# Fitting an antibody to an acidic, aromatic surface

Carboxylates are costly to bury without hydrogen-bond partners, while aromatic rings favor snug, nonpolar surroundings. Our target, a DUF5348 domain-containing protein from Bacillus, presents both side by side, so an antibody Fv has two kinds of chemistry to satisfy at once. All structures and binding outcomes here come from computation, not measurement.

Target: MKKEMKVEVTEDFSIYDHTGKVLLQEFREGEQYDVKLNDDTWEFICGETVAAEYDQFGKLTVHDCFKVIQ

Starting design: VH: QVQLQQSDAELVKPGASVKISCKASGYNFTSHQLHWVKQKPEQGLEWIGYINARFDKTKYNEKFKGKATLTADKSSSTAYMQLNSLTSEDSAVYFCKMNSKEYWGQGTTLTVSS VL: DIVMTQSQKFMSTSLGNRVSVTCKASQNVDIYVAWFQQKPGQSPKTLIYSASKRASGVPDRFTGSGSGTDFTLTINNVQSEDLAEYFCQQGEELPYTFGGGTKLEIK

The two are predicted to dock like this:
């Protein structure tokens, strides 16, 4: 199970709070981030969102708008 | 603690529609796909599809396209599955399930009877 | 669609015995197989993921093995609470298909 990776944003998108009214973060196509696995949640957290996670089969699922580059 | 609370059992007539809810708590609702599974006593388990509420992205088992519609309300952390044009073949227990964790909803029993 | 076949629908055993439940995929699914236990009237419970890794809180008498197309759930030292139905599911490709289930009875 990989514990670290680098991801790239594949298209522009924004993260809002639970109300949908407060902008928490903006991502721009081409931005790159180093992300680490949270062992408790099996998530690769990227700021205010999740870039990837291991699913119920132990398979790496990369969320939309991200791709793995390392 | 993570919890998936589904709506109560439904008794409906053929031809109607029903909307089953799955309210999530204890995690960030938009961080995970939410899957739906159908179970009939003699036909086993069938994967219906998933929804990713962050991107409004859905994937369906082709068998359930046109039958099931998956939606989500981010403000209430609630996923919905609408089943249309109900027949006795739709009588089953339906589960919601979190993608990256071992959490299942308690199931919603649907009975389609004339 | 990938067909997951559990060739034995029913199995009967005695306390303390070892049983094996098999699941065969119609094509290569790598290690992306999960095993579930479902007791009467309950939601399924994940026992095994990645073919061989136990889920949190699952007793070590449950073991999984296999890769590719042939998968086995082994229950050692069967206990009375193991009365349940057992399902495999593949997660290699959509739709994520289940096996037909194996009901375990304890004599």

Binder residues carry HC (heavy chain) or LC (light chain), and all others belong to the target. Numbering is sequential along each chain, with no antibody scheme applied. Each candidate is built from the running best, initially the starting design, and compared with it.

## 1. HC Lys97, LC Ser50 and LC Gly91

Problem: Is the HC K97L, LC S50Y and LC G91W candidate a weaker or stronger predicted partner for the target?

Solution: Much weaker, it appears. Originally, LC Ser50 hydrogen-bonds to the backbone of Phe57, LC Gly91 grazes Phe57 and Lys59, and HC Lys97 brushes Gln56. Two new rings may crowd Phe57, but the candidate has no reliable pose to confirm this.

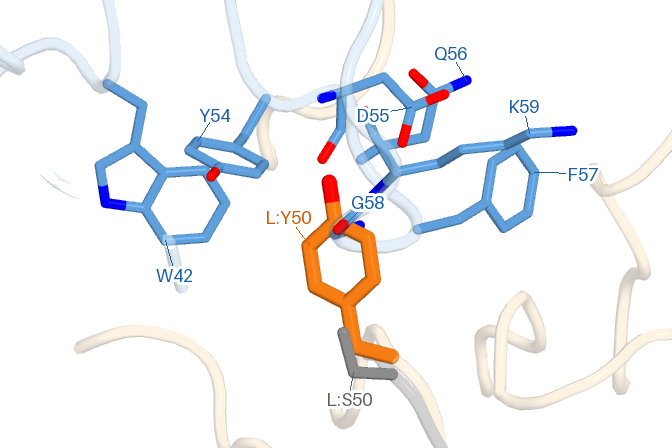
LC S50Y laid onto the earlier pose near Gln56, Phe57 and Gly58, with the old side chain gray, the new one orange and target residues blue. Throughout, dashed lines are the polar contacts of just the one model drawn; the discussion ignores those that don't recur across predictions.

## 2. LC Tyr49 and Gly91

Problem: What is the expected affinity change for LC Y49R with LC G91N?

Solution: A large decrease. LC Tyr49, a framework residue, rests against Trp42 and Phe57. Arginine puts a flexible, charged group in that aromatic spot, while asparagine adds bulk beside Phe57. With the pose uncertain, either could be responsible.

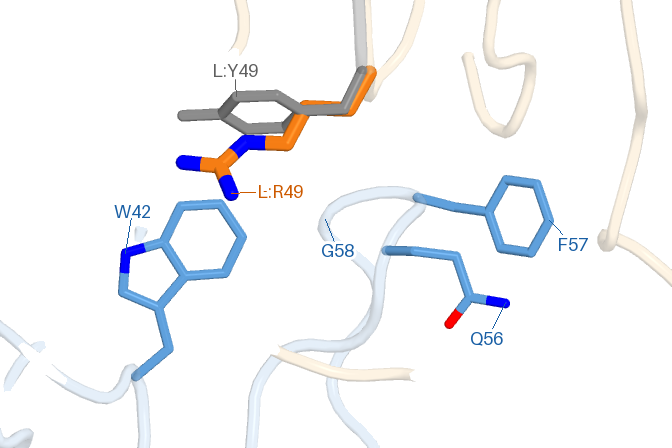
LC Y49R laid onto the earlier pose near Trp42 and Phe57.

## 3. HC Arg54 and Asn99

Problem: For predicted binding, is HC R54Y with HC N99Y an upgrade or a downgrade?

Solution: A downgrade. In CDR-H2, HC Tyr54 trades arginine's contact with Ile15 and hydrogen bonds to Thr49 and His63 for contacts with Phe13 and Ser14. In CDR-H3, HC Tyr99 hydrogen-bonds to Asp55 and Thr61 but gives up a backbone bond to Gln56. CDR-H1 also loses contacts, suggesting that the rings shift the fit.

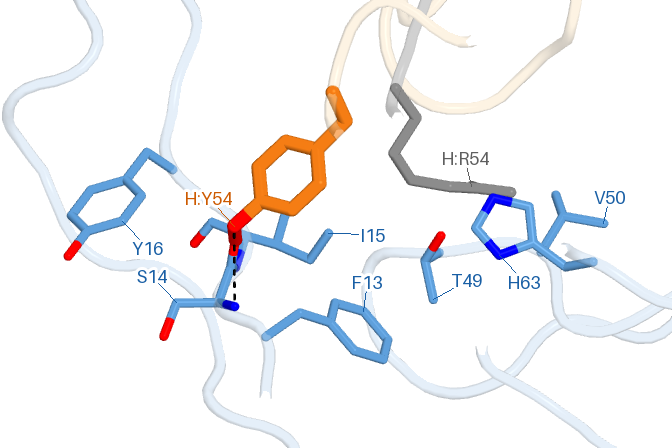
HC R54Y with Phe13, Ser14, Ile15, Thr49 and His63.

## 4. HC Phe55 and LC Tyr32

Problem: Does HC F55Y with LC Y32R reduce the binder's modelled hold on the target?

Solution: Yes, the hold is reduced. HC Phe55 nestles against Phe13, Asp64 and Cys65, and LC Tyr32 lies across Phe57, Gly58 and Lys59. An added hydroxyl may suit the first patch poorly, and arginine may repel Lys59, though no dependable pose emerges.

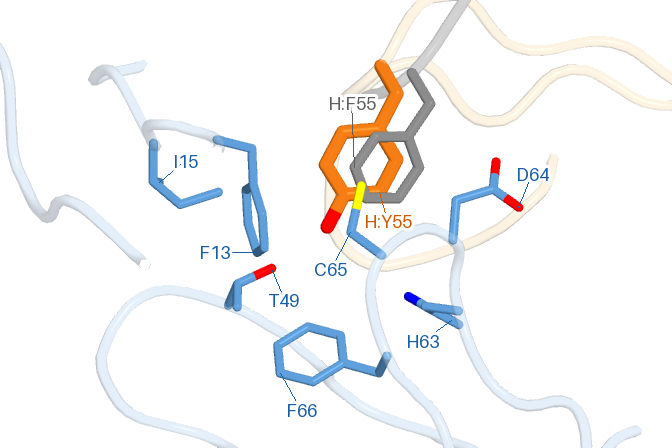
HC F55Y near Phe13, Asp64 and Cys65.

## 5. LC Gln90 and Gly91

Problem: Is the LC Q90M and LC G91E candidate a weaker or stronger predicted partner?

Solution: Far weaker, it appears. Both original CDR-L3 residues only skim Phe57. The new placement is uncertain, but a carboxylate pressed against that ring would plausibly be costly.

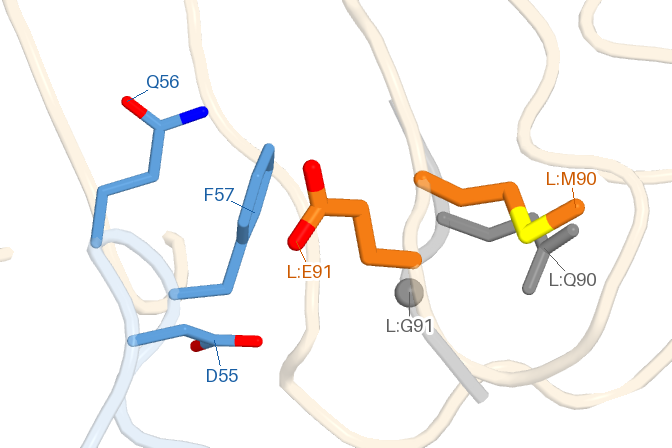
LC Q90M and LC G91E near Asp55, Gln56 and Phe57.

## 6. HC Phe55, HC Ser100 and LC Tyr32

Problem: What is the expected affinity change for HC F55Y, HC S100Y and LC Y32E?

Solution: A decrease, with no trustworthy pose. HC Ser100 normally hydrogen-bonds to Glu53, where tyrosine may be too long. Glutamate at LC 32 could complement Lys59, yet this candidate falls behind as the arginine one does. Both remove the LC Tyr32 ring and both include HC F55Y, so the cause stays open.

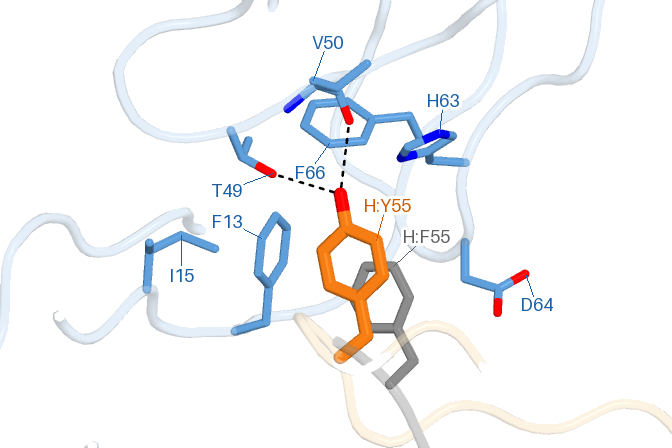
HC F55Y near Phe13, Asp64 and Phe66.

## 7. LC Ala34 and Tyr96

Problem: For predicted binding, is LC A34M with LC Y96V an upgrade or a downgrade?

Solution: A downgrade. Both positions still touch Phe57, and methionine also reaches Gln56. HC Lys97 and HC Lys101 gain contacts, while HC Phe55 loses Phe13. The contacts offer no clear explanation, although valine probably covers Phe57 less well than a ring.

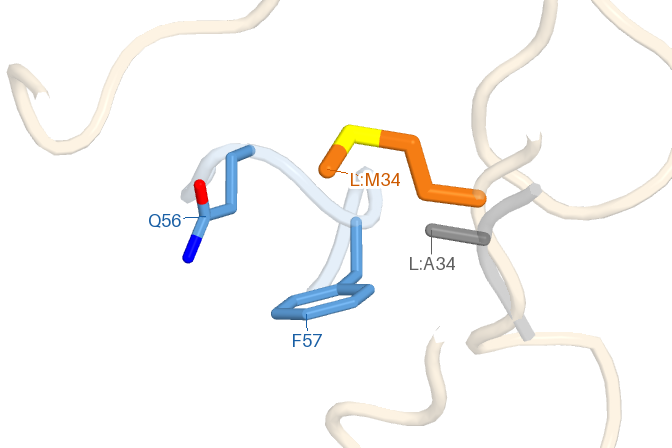
LC A34M with Gln56 and Phe57.

## 8. LC Tyr32 and Tyr96

Problem: Does LC Y32R with LC Y96E reduce the modelled hold?

Solution: Yes, it loosens. Two tyrosines that flank Phe57 become charged residues, and the binder cannot be placed with confidence. Losing aromatic cover is a likely reason.

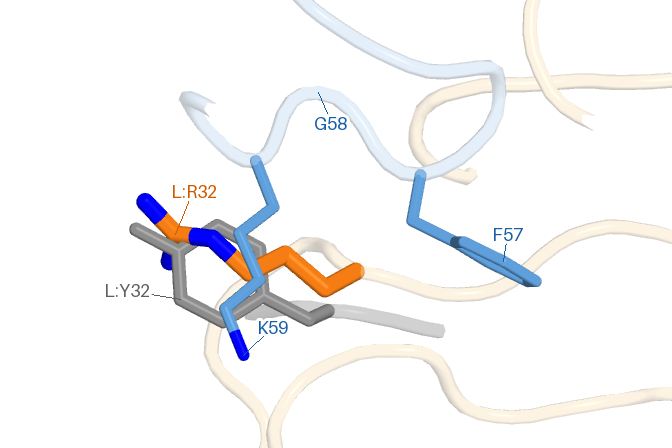
LC Y32R near Phe57, Gly58 and Lys59.

## 9. HC His35 and LC Tyr32

Problem: Is the HC H35Q and LC Y32Q candidate a weaker or stronger predicted partner?

Solution: Weaker, it appears. HC 35 only brushes Gln56 either way. LC Gln32 keeps Lys59 but lets go of Phe57 and Gly58, and Lys59 exchanges its salt bridge with LC Glu92 for a bond to the LC Gly91 backbone. Even a neutral replacement seems to miss the ring's broad contact.

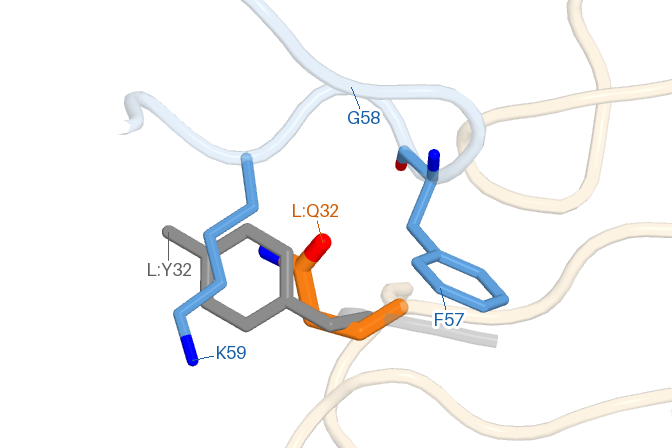
LC Y32Q with Phe57, Gly58 and Lys59.

## 10. HC Asn99 and LC Gly91

Problem: What is the expected affinity change for HC N99D with LC G91Q?

Solution: A steep decrease, and the pose is unresolved. HC Asn99 pairs backbone to backbone with Gln56. Aspartate keeps its shape but brings negative charge near Glu53 and Asp55. Repulsion is plausible, as is crowding at LC 91.

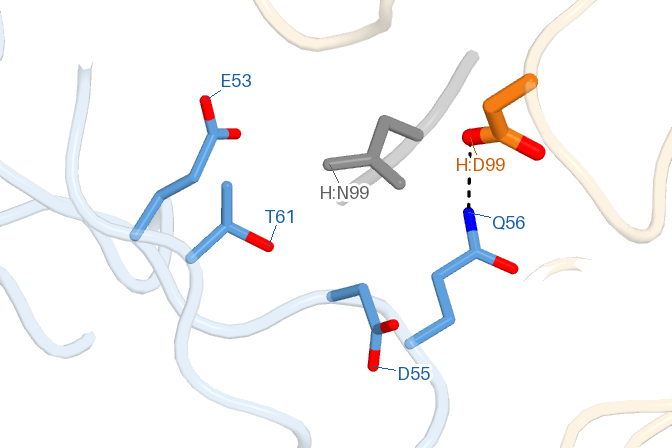
HC N99D near Glu53, Asp55, Gln56 and Thr61.

## 11. LC Tyr32 and Tyr49

Problem: For predicted binding, is LC Y32A with LC Y49D an upgrade or a downgrade?

Solution: A downgrade. LC Ala32 retains only Lys59, and LC Asp49 touches Gln56 instead of Trp42 and Phe57. New hydrogen bonds form to Gln56 and Gly58, while others to Gln56 and Glu53 disappear. The rearrangement apparently cannot make up for two lost rings around Phe57.

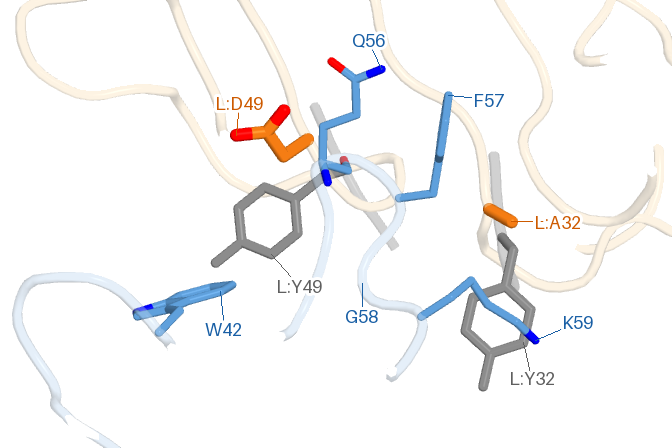
LC Y32A and LC Y49D with Trp42, Gln56, Phe57 and Lys59.

## 12. LC Glu92 and Tyr96

Problem: Does LC E92N with LC Y96F reduce the modelled hold?

Solution: No, the hold is about the same. LC Asn92 loses the salt bridge to Lys59 but keeps the backbone hydrogen bond, and LC Phe96 still meets Phe57. Neither the charge nor the hydroxyl looks essential, unless their effects cancel. The starting design remains the running best.

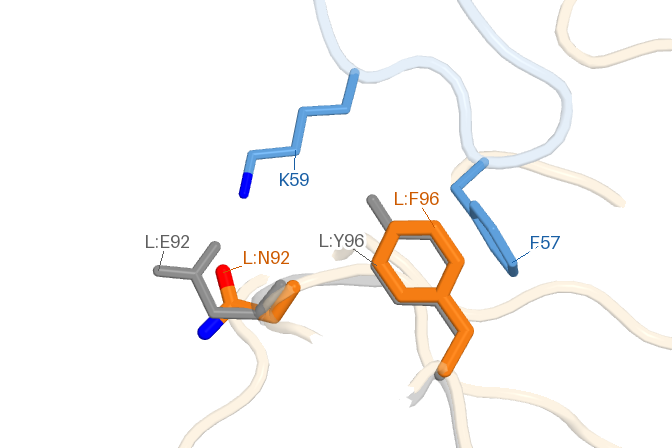
LC E92N and LC Y96F with Phe57 and Lys59.

## 13. LC Gly91 and Tyr96

Problem: Is the LC G91R and LC Y96P candidate a weaker or stronger predicted partner?

Solution: Much weaker, it appears. Arginine adds a long side chain beside Phe57, while proline removes an aromatic contact and constrains the backbone. Either might distort CDR-L3, though the pose is too uncertain to tell.

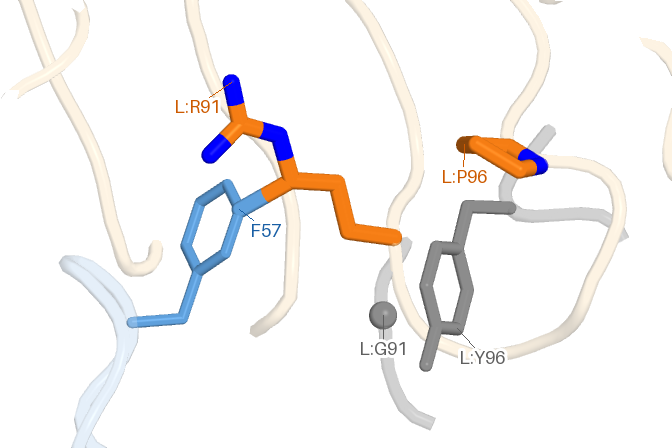
LC G91R and LC Y96P near Phe57.

## 14. HC Lys57, LC Ser50 and LC Gly91

Problem: What is the expected affinity change for HC K57R, LC S50K and LC G91R?

Solution: A large decrease, without a credible pose. Arginine could in principle preserve the salt bridge from HC Lys57 to Asp64. Suspicion falls more on the long cations replacing small LC residues beside Phe57.

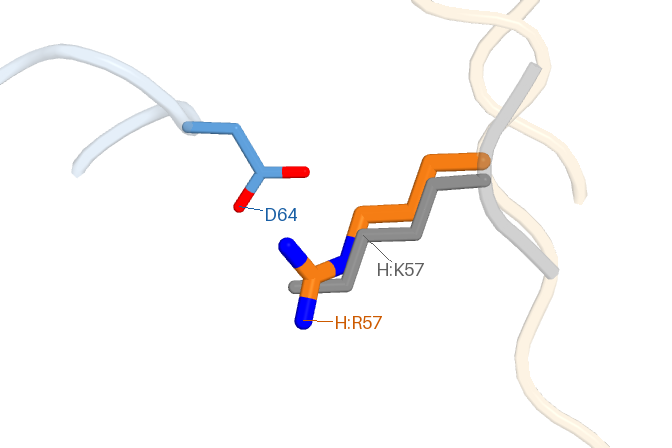
HC K57R laid onto the earlier pose near Asp64.

## 15. HC His32, HC Phe55 and LC Gly91

Problem: For predicted binding, is HC H32N with HC F55V and LC G91W an upgrade or a downgrade?

Solution: A major downgrade, again with an unreliable pose. Shorter side chains may miss the hydrogen bonds of HC His32 to Glu43 and Glu53, or the contact of HC Phe55 with Phe13. But every candidate replacing LC Gly91 has dropped sharply, whatever the chemistry. That suggests a lack of room or a need for glycine's flexibility, although the position is never changed alone.

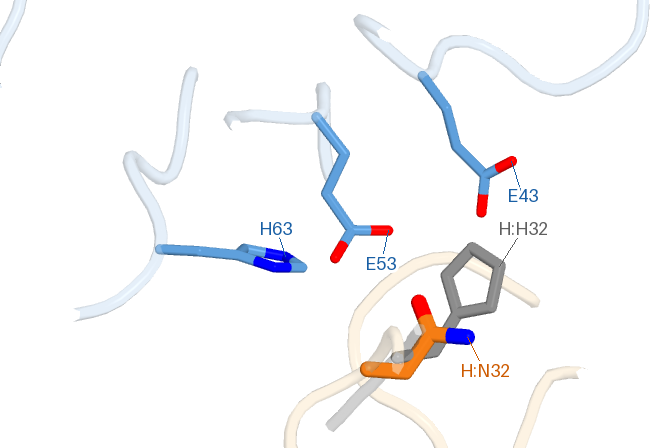
HC H32N near Glu43, Glu53 and His63.

## 16. HC Ser31 and Gln33

Problem: Does HC S31Y with HC Q33Y reduce the modelled hold?

Solution: No, the hold becomes firmer. In CDR-H1, HC Tyr31 extends serine's Val50 contact to Glu48 and Thr49. HC Gln33 only grazed Glu53 and Thr61, whereas tyrosine lies against Thr61 and His63, hydrogen-bonds to Asp64, and bonds to Glu53 through its backbone. A ring with a polar tip seems well suited to this mixed surface.

Elsewhere, HC Lys57 gains a salt bridge to Glu11 and HC Lys97 bonds to Gln56, while contacts with Glu43 and Trp42 are lost. Both substitutions carry forward into the new running best.

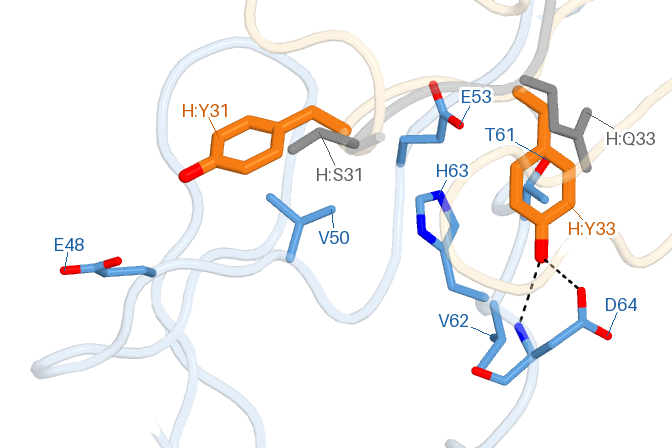
HC S31Y and HC Q33Y with Val50, Glu53, Thr61, His63 and Asp64.

## 17. HC Phe55 and LC Tyr96

Problem: Is the HC F55M and LC Y96W candidate a weaker or stronger predicted partner?

Solution: Stronger, it appears. Flexible, nonpolar HC Met55 keeps Phe13 and Cys65 but loses Asp64. LC Trp96 keeps Phe57 and also reaches Asp55 and Gln56, while LC Gln89 gains a hydrogen bond to Gln56. The broader ring is a plausible contributor, though the two effects cannot be separated. Both substitutions join the running best.

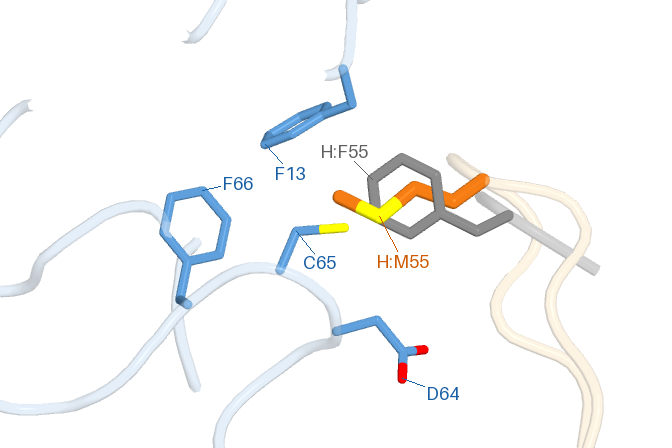
HC F55M with Phe13, Asp64, Cys65 and Phe66.

## 18. HC Tyr31, HC Arg54 and LC Gln89

Problem: What is the expected affinity change for HC Y31A, HC R54E and LC Q89V?

Solution: An increase. HC Ala31 drops Glu43, Glu48 and Thr49, keeping only Val50. HC Glu54 keeps Ile15 but gives up hydrogen bonds to Thr49 and Val50. LC Val89 stays against Phe57 without the bond to Gln56, and LC Trp96 loses Asp55.

These losses do not explain the gain, though valine may give Phe57 a less polar neighbor. The result does hint that HC Tyr33 is the more important of the two added tyrosines. All three substitutions are kept.

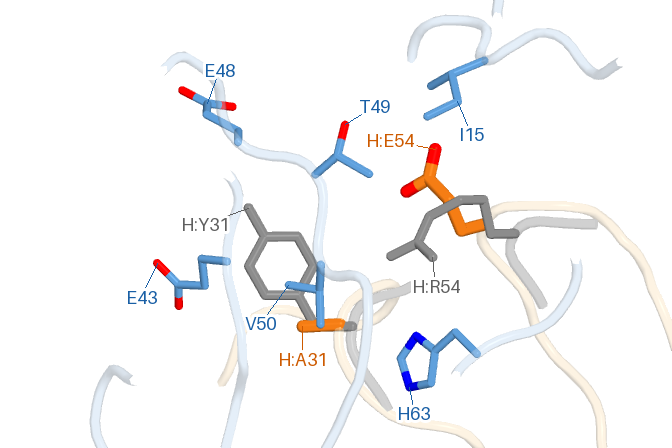
HC Y31A and HC R54E with Ile15, Glu48, Thr49 and Val50.

## What this target wants

Candidate 18 is the best overall, with a confidently modelled interface and far better predicted binding than the start. It carries HC S31A, HC Q33Y, HC R54E, HC F55M, LC Q89V and LC Y96W.

Final design: VH: QVQLQQSDAELVKPGASVKISCKASGYNFTAHYLHWVKQKPEQGLEWIGYINAEMDKTKYNEKFKGKATLTADKSSSTAYMQLNSLTSEDSAVYFCKMNSKEYWGQGTTLTVSS VL: DIVMTQSQKFMSTSLGNRVSVTCKASQNVDIYVAWFQQKPGQSPKTLIYSASKRASGVPDRFTGSGSGTDFTLTINNVQSEDLAEYFCVQGEELPWTFGGGTKLEIK

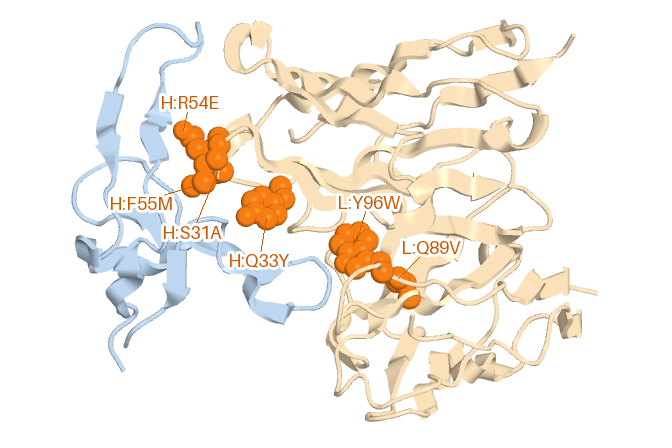
The whole final complex, with the target pale blue, the binder pale orange and side chains that differ from the start as orange spheres.

Because substitutions arrive in groups, these preferences are inferences. Around Phe57, the predictions favor aromatic cover from LC Tyr32, LC Tyr49 and LC Trp96, with compact LC Ala34 and LC Val89 alongside. LC Ser50 and LC Glu92 add backbone hydrogen bonds, and the latter's charge looks optional.

On the acidic surface, they favor hydrogen-bond donors: HC His32 and HC Asn99 at Glu53, HC Tyr33 at Asp64, and HC Ser100 at Asp40. HC Lys57 and HC Lys101 pair with Glu11 and Asp39, and HC Lys97 bonds to Gln56. Nonpolar HC Met55 suits the patch at Phe13, Cys65 and Phe66.

The predictions argue against replacing LC Gly91, trading the rings around Phe57 for small or polar side chains, and putting aspartate or tyrosine at HC 99. They also give no reason to add bulk merely for more contacts, as the final alanine at HC 31 illustrates.